# Mutational series of a minibinder against an Aha1-like domain

Target sequence: MTDVASPTPSPATSVVQDDELLIERIFDAPRDLVFSVWTQPEHLMRWWGPKTFTAIGIEQDFRVGGAYRFGMRSEEGREIWKSGVYQEIVPGERIVMTFRWEDGAWDVDNLVTVTFLPMASGRTLLRFHQTPFKTVTARDSHIGGWTSLFEKLTTYLETVQ

Starting binder sequence: MTKAEKILEFVKKFFRELADEIEEETGEPVDLKSYEENGTSYFSDEDGNILAVAASSGDVAFTNPQGRVYYFSADDDDEFDEEEFEERYLPR

Folding the sequences together gives this model.
């Protein structure tokens, strides 16, 4: 019934500066559900990671100042872990956290902000912002990874409604 | 203006006109808001529910009064016909 082919509309990806990325994506789910799926370890273990990865560990102390550590394994068996510290949590609305790859990949040490905006339709506009990146190549690689991860989230949300 | 920019401005105009009609019928003002953050433009109702969004890429998404969501890519260069668009995407 939409002019865009079902399923969900394509995400809007924005690149505002060479050292940052911004992805806006509409999910066909209420805000509180999207927030819970993003923050609950039992959900994260089922969907976290780009399409060719599987979650292998979700460790988090979900509070301001708490540490997190998310692990995933590629189809080839390579294990990758990211970690950081929660800087801000506004329940249902926003999460700010530091971000790094534990193996030092891309020399990334930056800040991720995830914002959950309600749409008038009852859907959720998720705003994903990450900055700073030291190179455009690192930034672009992360856009690819997050885009793939959001496709898994879209599919997962269908299963839990 | 790109097609997506024309769509965004037309959708804003549509909701402002709808808000004026509601105020005329009910006596209650309908307050709509526009704001921008990090190159993304947002258009919302007074409770903060998003009605339309335009990414810095130029991509546009909006919801219509029936709760359907439509998406238009910045790369869409087809001709924009306001009457056809309103009939198809913004039914009252």

The target was an Activator of Hsp90 ATPase homologue 1/2-like C-terminal domain-containing protein from Caulobacteraceae, and the binder was a 92-residue miniprotein. The site combined the target's strand edge and loop at L117 to S121 with an adjoining sheet surface, where nonpolar I26 and L125 lay among charged E24, R123 and R127.

In the starting complex, binder I50 formed backbone hydrogen bonds with target P118 and A120. Binder T40 hydrogen-bonded to target E24, binder E37, N38 and Y42 to target R127, and binder V69 rested against target R123. All structures and binding outcomes described here were predicted, not measured.

Each candidate was made from, and compared with, the best design so far, termed the reference. All mutations were in the binder.

## Y89H

The Y89H variant was predicted to bind about as tightly as the reference. Y89, in the second helix, only grazed target D3, and histidine made no persistent contact, so there was apparently little to lose. The mutation was not kept.

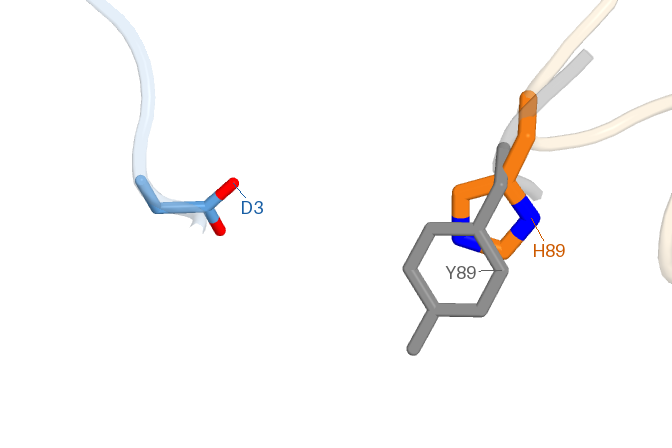
Y89H and target D3, with the old side chain in gray, the new one in orange and the target in blue. Only one of the repeated predictions is pictured each time, with dashes for its possible hydrogen bonds; the discussion ignores those that don't recur across predictions.

## T63N and Y70L

The computed binding call for T63N with Y70L was a large loss. T63, in strand 4, had packed against target A120 and S121, while Y70, in strand 5, scarcely reached target D3. The candidate could not be placed reliably on the target. Losing the threonine methyl or the aromatic ring might have been responsible, but their effects were not separated.

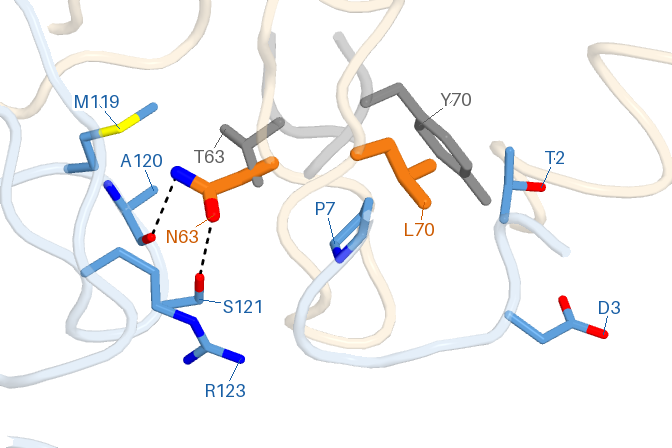
T63N and Y70L, with target residues including D3, A120 and S121.

## N49I

The predicted affinity conferred by N49I trailed that of the reference by a wide margin. N49, in strand 3, had lain against target A120, and with isoleucine no dependable complex emerged. A side chain branched at the β-carbon may fit poorly next to the backbone pairing made by binder I50.

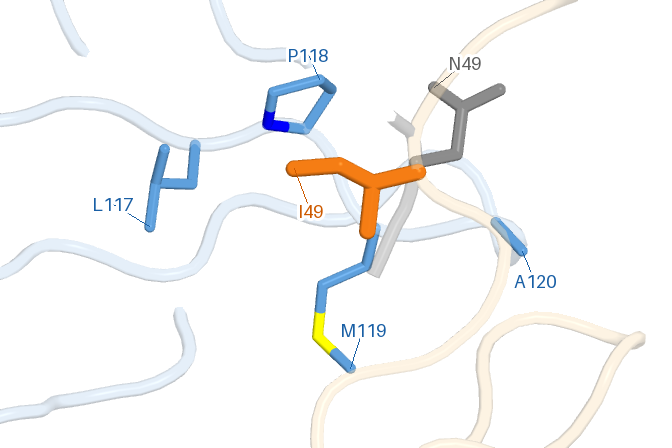
N49I overlaid on the reference pose, with target L117, P118, M119 and A120.

## T40H, I50M and Y89K

Together, T40H, I50M and Y89K brought a steep decline in modelled affinity. T40, in strand 2, had hydrogen-bonded to target E24, and I50, in strand 3, had packed against target M119 while pairing with the adjacent backbone. Binder Y89 was peripheral. The binding mode became uncertain, with the two central mutations the likelier causes, although neither was isolated.

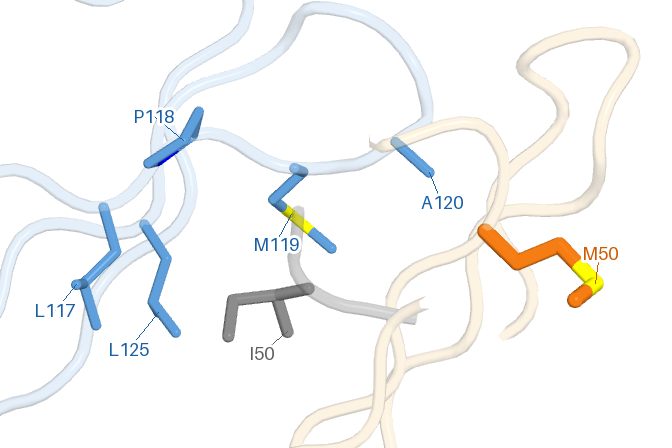
I50M overlaid on the reference pose, with target L117 to A120 and L125.

## E37T and V69G

Next to the reference, the variant with E37T and V69G was predicted to bind far worse. E37, in strand 1, had met target R127 through packing and a backbone hydrogen bond, and V69, in strand 5, had leaned on target R123. No reliable pose was obtained. Glycine removes packing surface and tends to destabilize strands, which offered one explanation, but E37T may also have contributed.

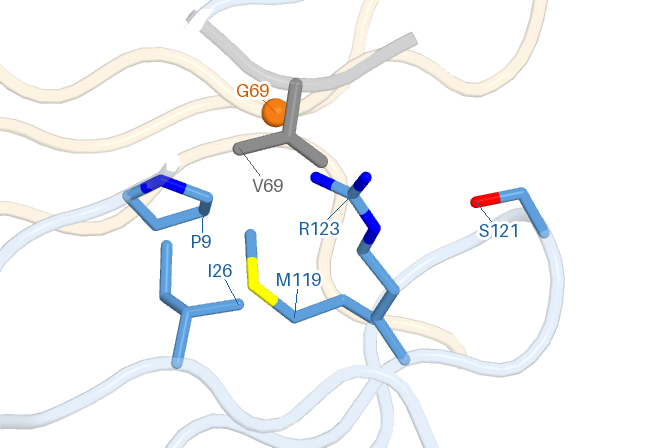
V69G, with target residues including I26, M119 and R123.

## R68F

The R68F variant was expected to bind about as tightly as the reference. Neither arginine nor phenylalanine at this strand 5 position held a lasting contact with the target, which probably explained why exchanging a charge for a ring mattered so little. The mutation was not kept.

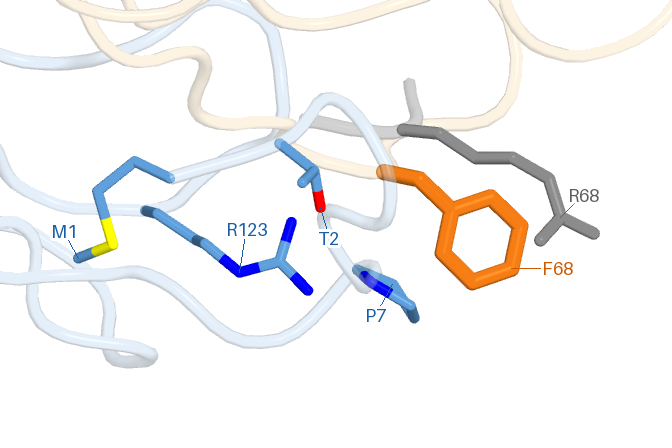
R68F, with target M1, T2, P7 and R123.

## N49F

The computed binding call for N49F was essentially no change. Where asparagine had touched only target A120, the ring also covered P118 and M119. Elsewhere, binder N38 lost its hydrogen bond to target R127, possibly offsetting the added packing. The starting design remained the reference.

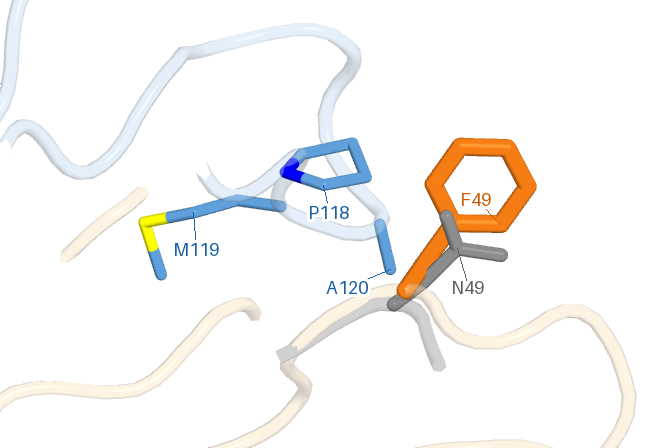
N49F, with target P118, M119 and A120.

## A55M

The predicted affinity conferred by A55M exceeded that of the reference. Alanine, in strand 3, had only brushed target A12, S14 and E24, whereas methionine packed against target E24 and I26. Its long, flexible side chain plausibly filled space that a methyl group could not reach.

Binder I50 and L51 also gained packing against target L117 and A120, respectively, although binder N38 and S56 lost hydrogen bonds and binder Y71 left target S10. This candidate became the reference.

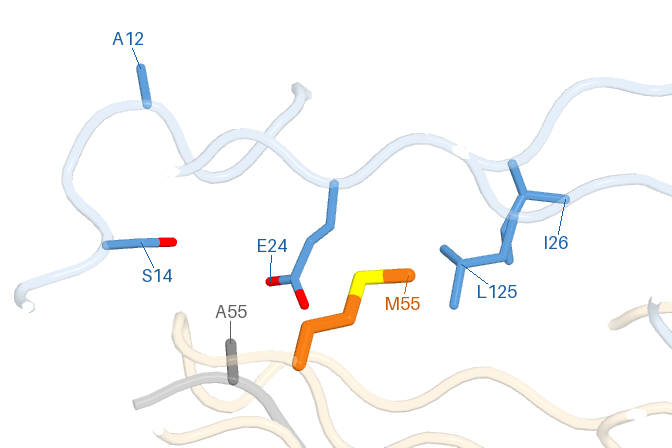
A55M, with target A12, S14, E24, I26 and L125.

## V69Q

V69Q gave an improvement in modelled affinity. Valine had packed against target M119 and R123. Glutamine retained the M119 contact and both packed against and hydrogen-bonded to target S121, suggesting that its amide suited this polar loop residue.

Binder T63 gained a hydrogen bond to the backbone of target S121, and binder Y71 reached target I26, while binder L51, V53 and G67 lost contacts. V69Q was carried forward with A55M.

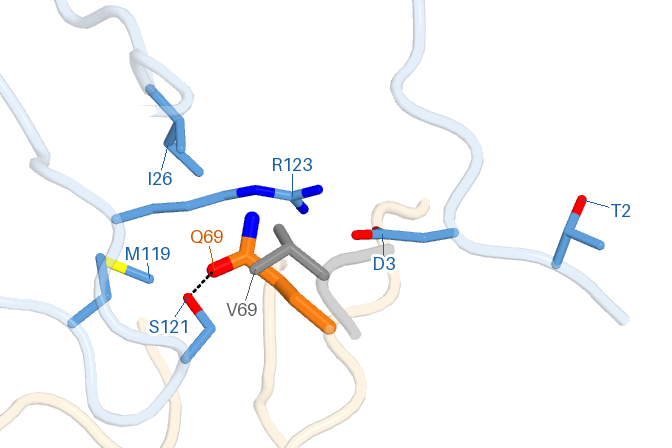
V69Q, with target residues including M119, S121 and R123.

## N38E, G39A and I50M

Next to the reference, the variant with N38E, G39A and I50M was predicted to bind far worse. Loop residues N38 and G39 had made only glancing contacts, whereas I50 had packed against target L117, M119 and L125 in addition to pairing with the backbone. The candidate had no well-defined placement. This second failure involving I50M cast suspicion on methionine, though replacing a glycine could also have strained the loop.

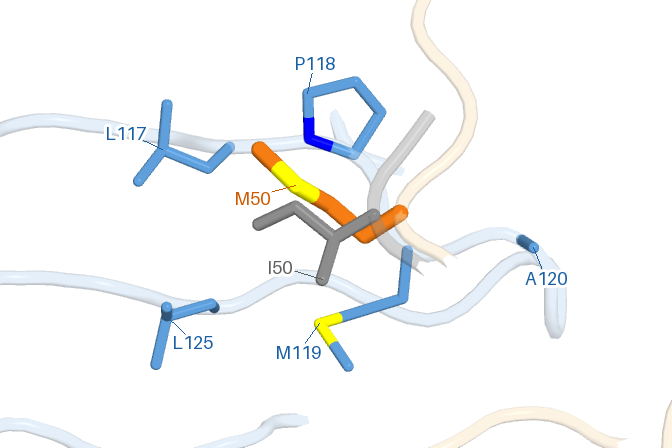
I50M superimposed on the reference pose, with target L117 to A120 and L125.

## N49Y and A54L

The variant with N49Y and A54L was predicted to bind more tightly than the reference. Tyrosine extended the contact at position 49 from target A120 to P118 and M119, a surface suited to a flat ring. Position 54, also in strand 3, had no stable target contact before or after.

Phenylalanine had covered the same residues without a gain, so ring packing alone did not explain the result. The hydroxyl, an indirect effect of A54L or the changed background could each have mattered. Both mutations entered the reference.

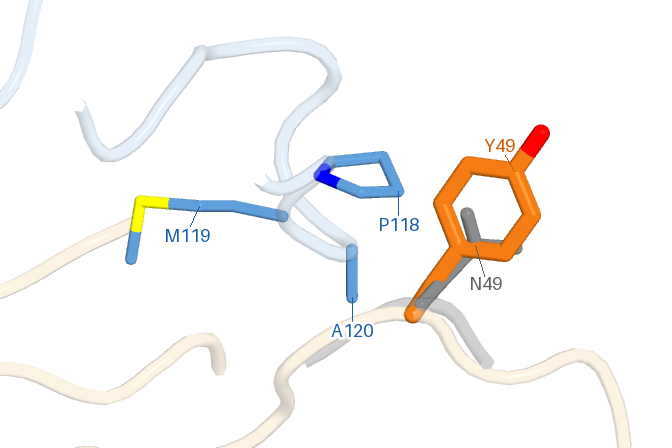
N49Y, with target P118, M119 and A120.

## N38P

The computed binding call for N38P was a loss. Asparagine had lightly touched target V16, L22 and R127. With proline, the binder adopted another pose, in which residue 38 merely grazed target A120. Proline restricts the backbone and may have disfavored the previous loop arrangement in this sequence background. The reference was unchanged.

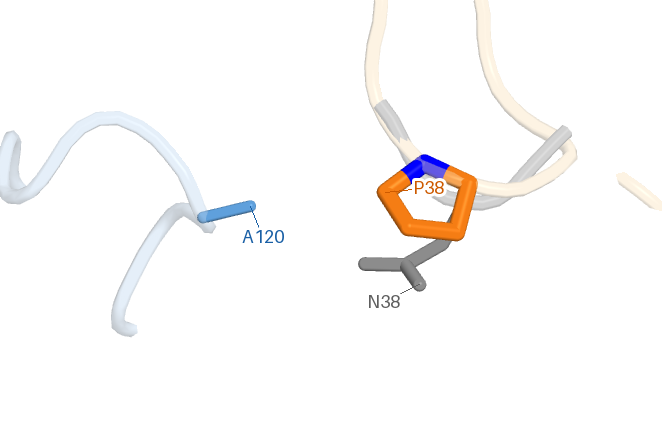
N38P and target A120, with the reference binder overlaid on the candidate's pose.

## E37D, N38P and Q69V

The predicted affinity conferred by E37D, N38P and Q69V exceeded that of the reference. The binder shifted, and the backbone hydrogen bond to target R127 passed from E37 to P38, while D37 packed against that arginine. The restored V69 contacted target M119 and R123, giving up glutamine's bond to target S121.

Binder Y42 and V53 gained packing against target L125, and binder S56 bonded to the backbone of target L22. Some contacts were lost, including the bond from binder Y42 to target R127.

Because N38P alone had been unfavorable and glutamine had earlier outperformed valine, the effects appeared to depend on context. The shorter aspartate may have accommodated the neighboring proline, but that pair was not tested separately. All three mutations were carried forward.

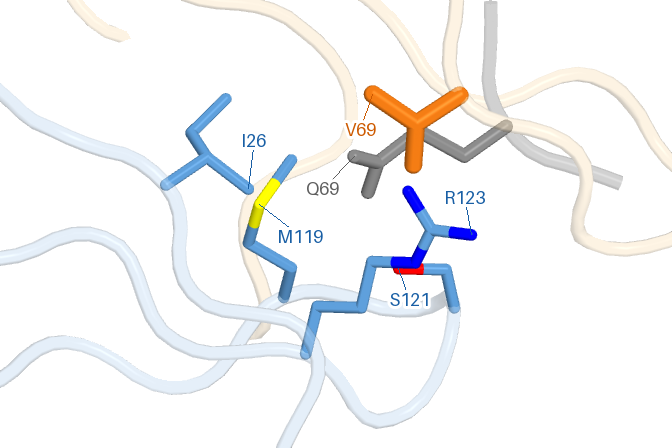
Q69V, with target I26, M119, S121 and R123.

## I50M, Y71F and D75V

I50M with Y71F and D75V produced a large decline in modelled affinity. The binder sat differently, and residue 50 lost both its backbone pairing and its packing against target M119. Residue 71, in strand 5, previously lacked a persistent contact and now met target L117, while loop residue 75 remained unengaged. I50M had again accompanied a large loss, strengthening the inference that methionine was unsuitable here.

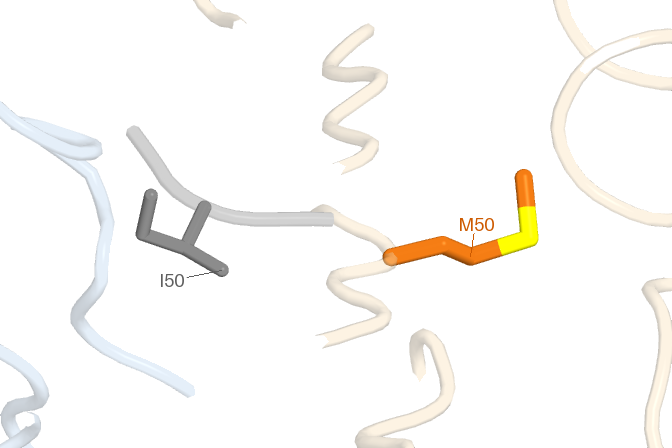
I50M, with the reference binder overlaid on the candidate's pose.

## G39R

Next to the reference, the G39R variant was predicted to bind worse. The loop glycine had only skimmed target L22 and E24, whereas arginine packed against target V16 and formed a salt bridge with target E20.

The binder shifted and gained further polar contacts, including a salt bridge from binder D37 to target R127. However, binder T40 lost its packing against target E24 and its bond to R127, and binder S56 lost its bond to target L22. The new interactions apparently did not compensate, and G39R was not kept.

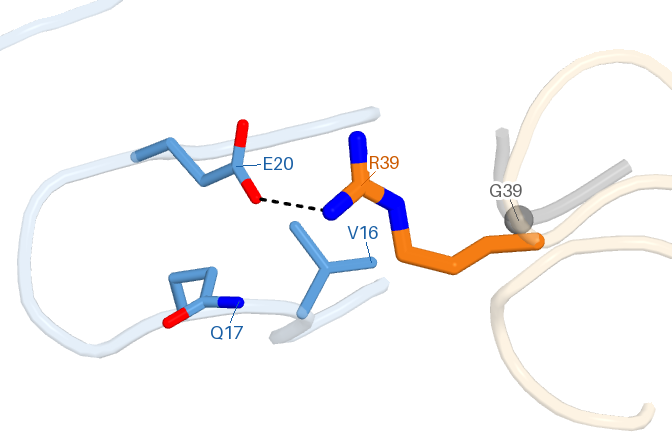
G39R and target V16, Q17 and E20, with the reference binder overlaid on the candidate's pose.

## I50L and M55Y

The variant with I50L and M55Y was expected to bind much less tightly than the reference. Leucine preserved the backbone pairing and the contact with target M119, and added target L117 and L125. Tyrosine kept target E24 but exchanged I26 for L125.

These local contacts did not explain so large a loss. The binder also shifted, separating its D37 from target R127 and its S56 from target L22. Either the bulkier ring or the altered branching at position 50 could have displaced it.

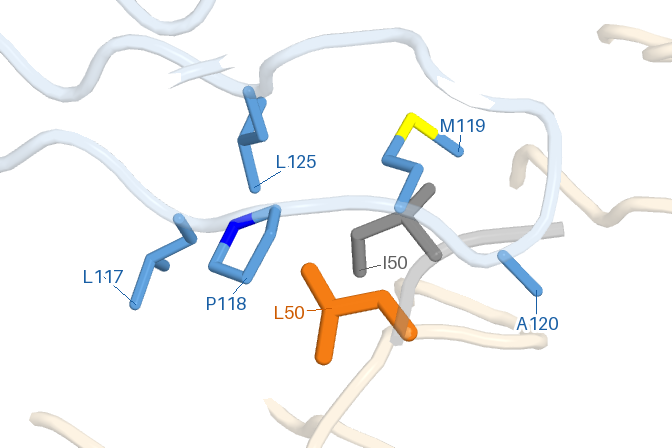
I50L, with target L117 to A120 and L125.

## V53E

The computed binding call for V53E was a large loss. Valine, in strand 3, had packed against target L125. In the different pose that resulted, glutamate formed a salt bridge with target R127 but lay close to the like charge of target E24. Repulsion and lost nonpolar packing probably outweighed the new ion pair.

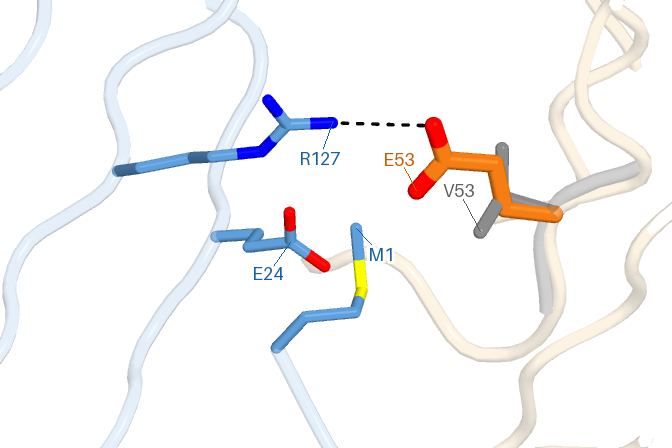
V53E and target M1, E24 and R127, with the reference binder overlaid on the candidate's pose.

## Final design and preferences of the site

The best design was the reference established by E37D, N38P and Q69V. It differed from the start by E37D, N38P, N49Y, A54L and A55M, and was predicted to bind far better.

Final binder sequence: MTKAEKILEFVKKFFRELADEIEEETGEPVDLKSYEDPGTSYFSDEDGYILAVLMSSGDVAFTNPQGRVYYFSADDDDEFDEEEFEERYLPR

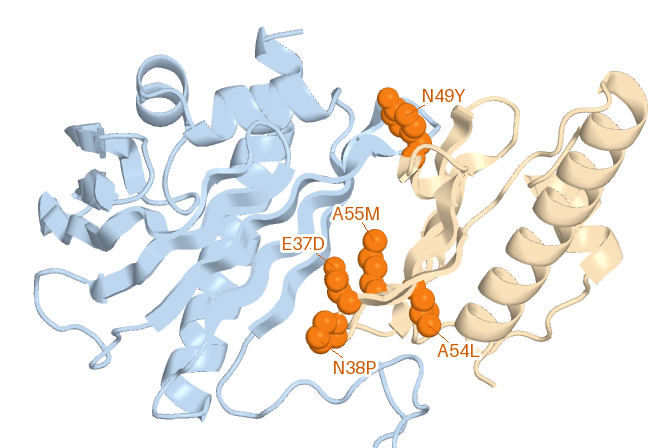
The final complex, with the target in pale blue, the binder in pale orange and side chains that differ from the start as orange spheres.

The predictions favored an interface centered on binder strand 3. Isoleucine at position 50 paired with the backbone of target P118 and A120, a small nonpolar residue at 53 met target L125, and flexible methionine at 55 reached target E24 and I26. An aromatic ring at 49 fitted over target P118 to A120, although it accompanied a gain only as tyrosine alongside A54L.

Around this strand, the favored design placed the small hydroxyl side chains of T40 and S56 against target E24, and the Y42 ring against target L117 and L125. Binder D37 and P38 engaged target R127, with proline favored only in combination. Position 69 accepted valine against target M119 and R123, or glutamine bonded to target S121.

The predictions disfavored isoleucine at binder position 49, arginine at 39 and a negative charge at 53. Every candidate that replaced I50 also fared far worse, as did those containing T40H, M55Y, T63N or V69G, although none of these mutations was tested alone. Added contacts, even salt bridges, did not ensure better predicted binding when existing ones were displaced.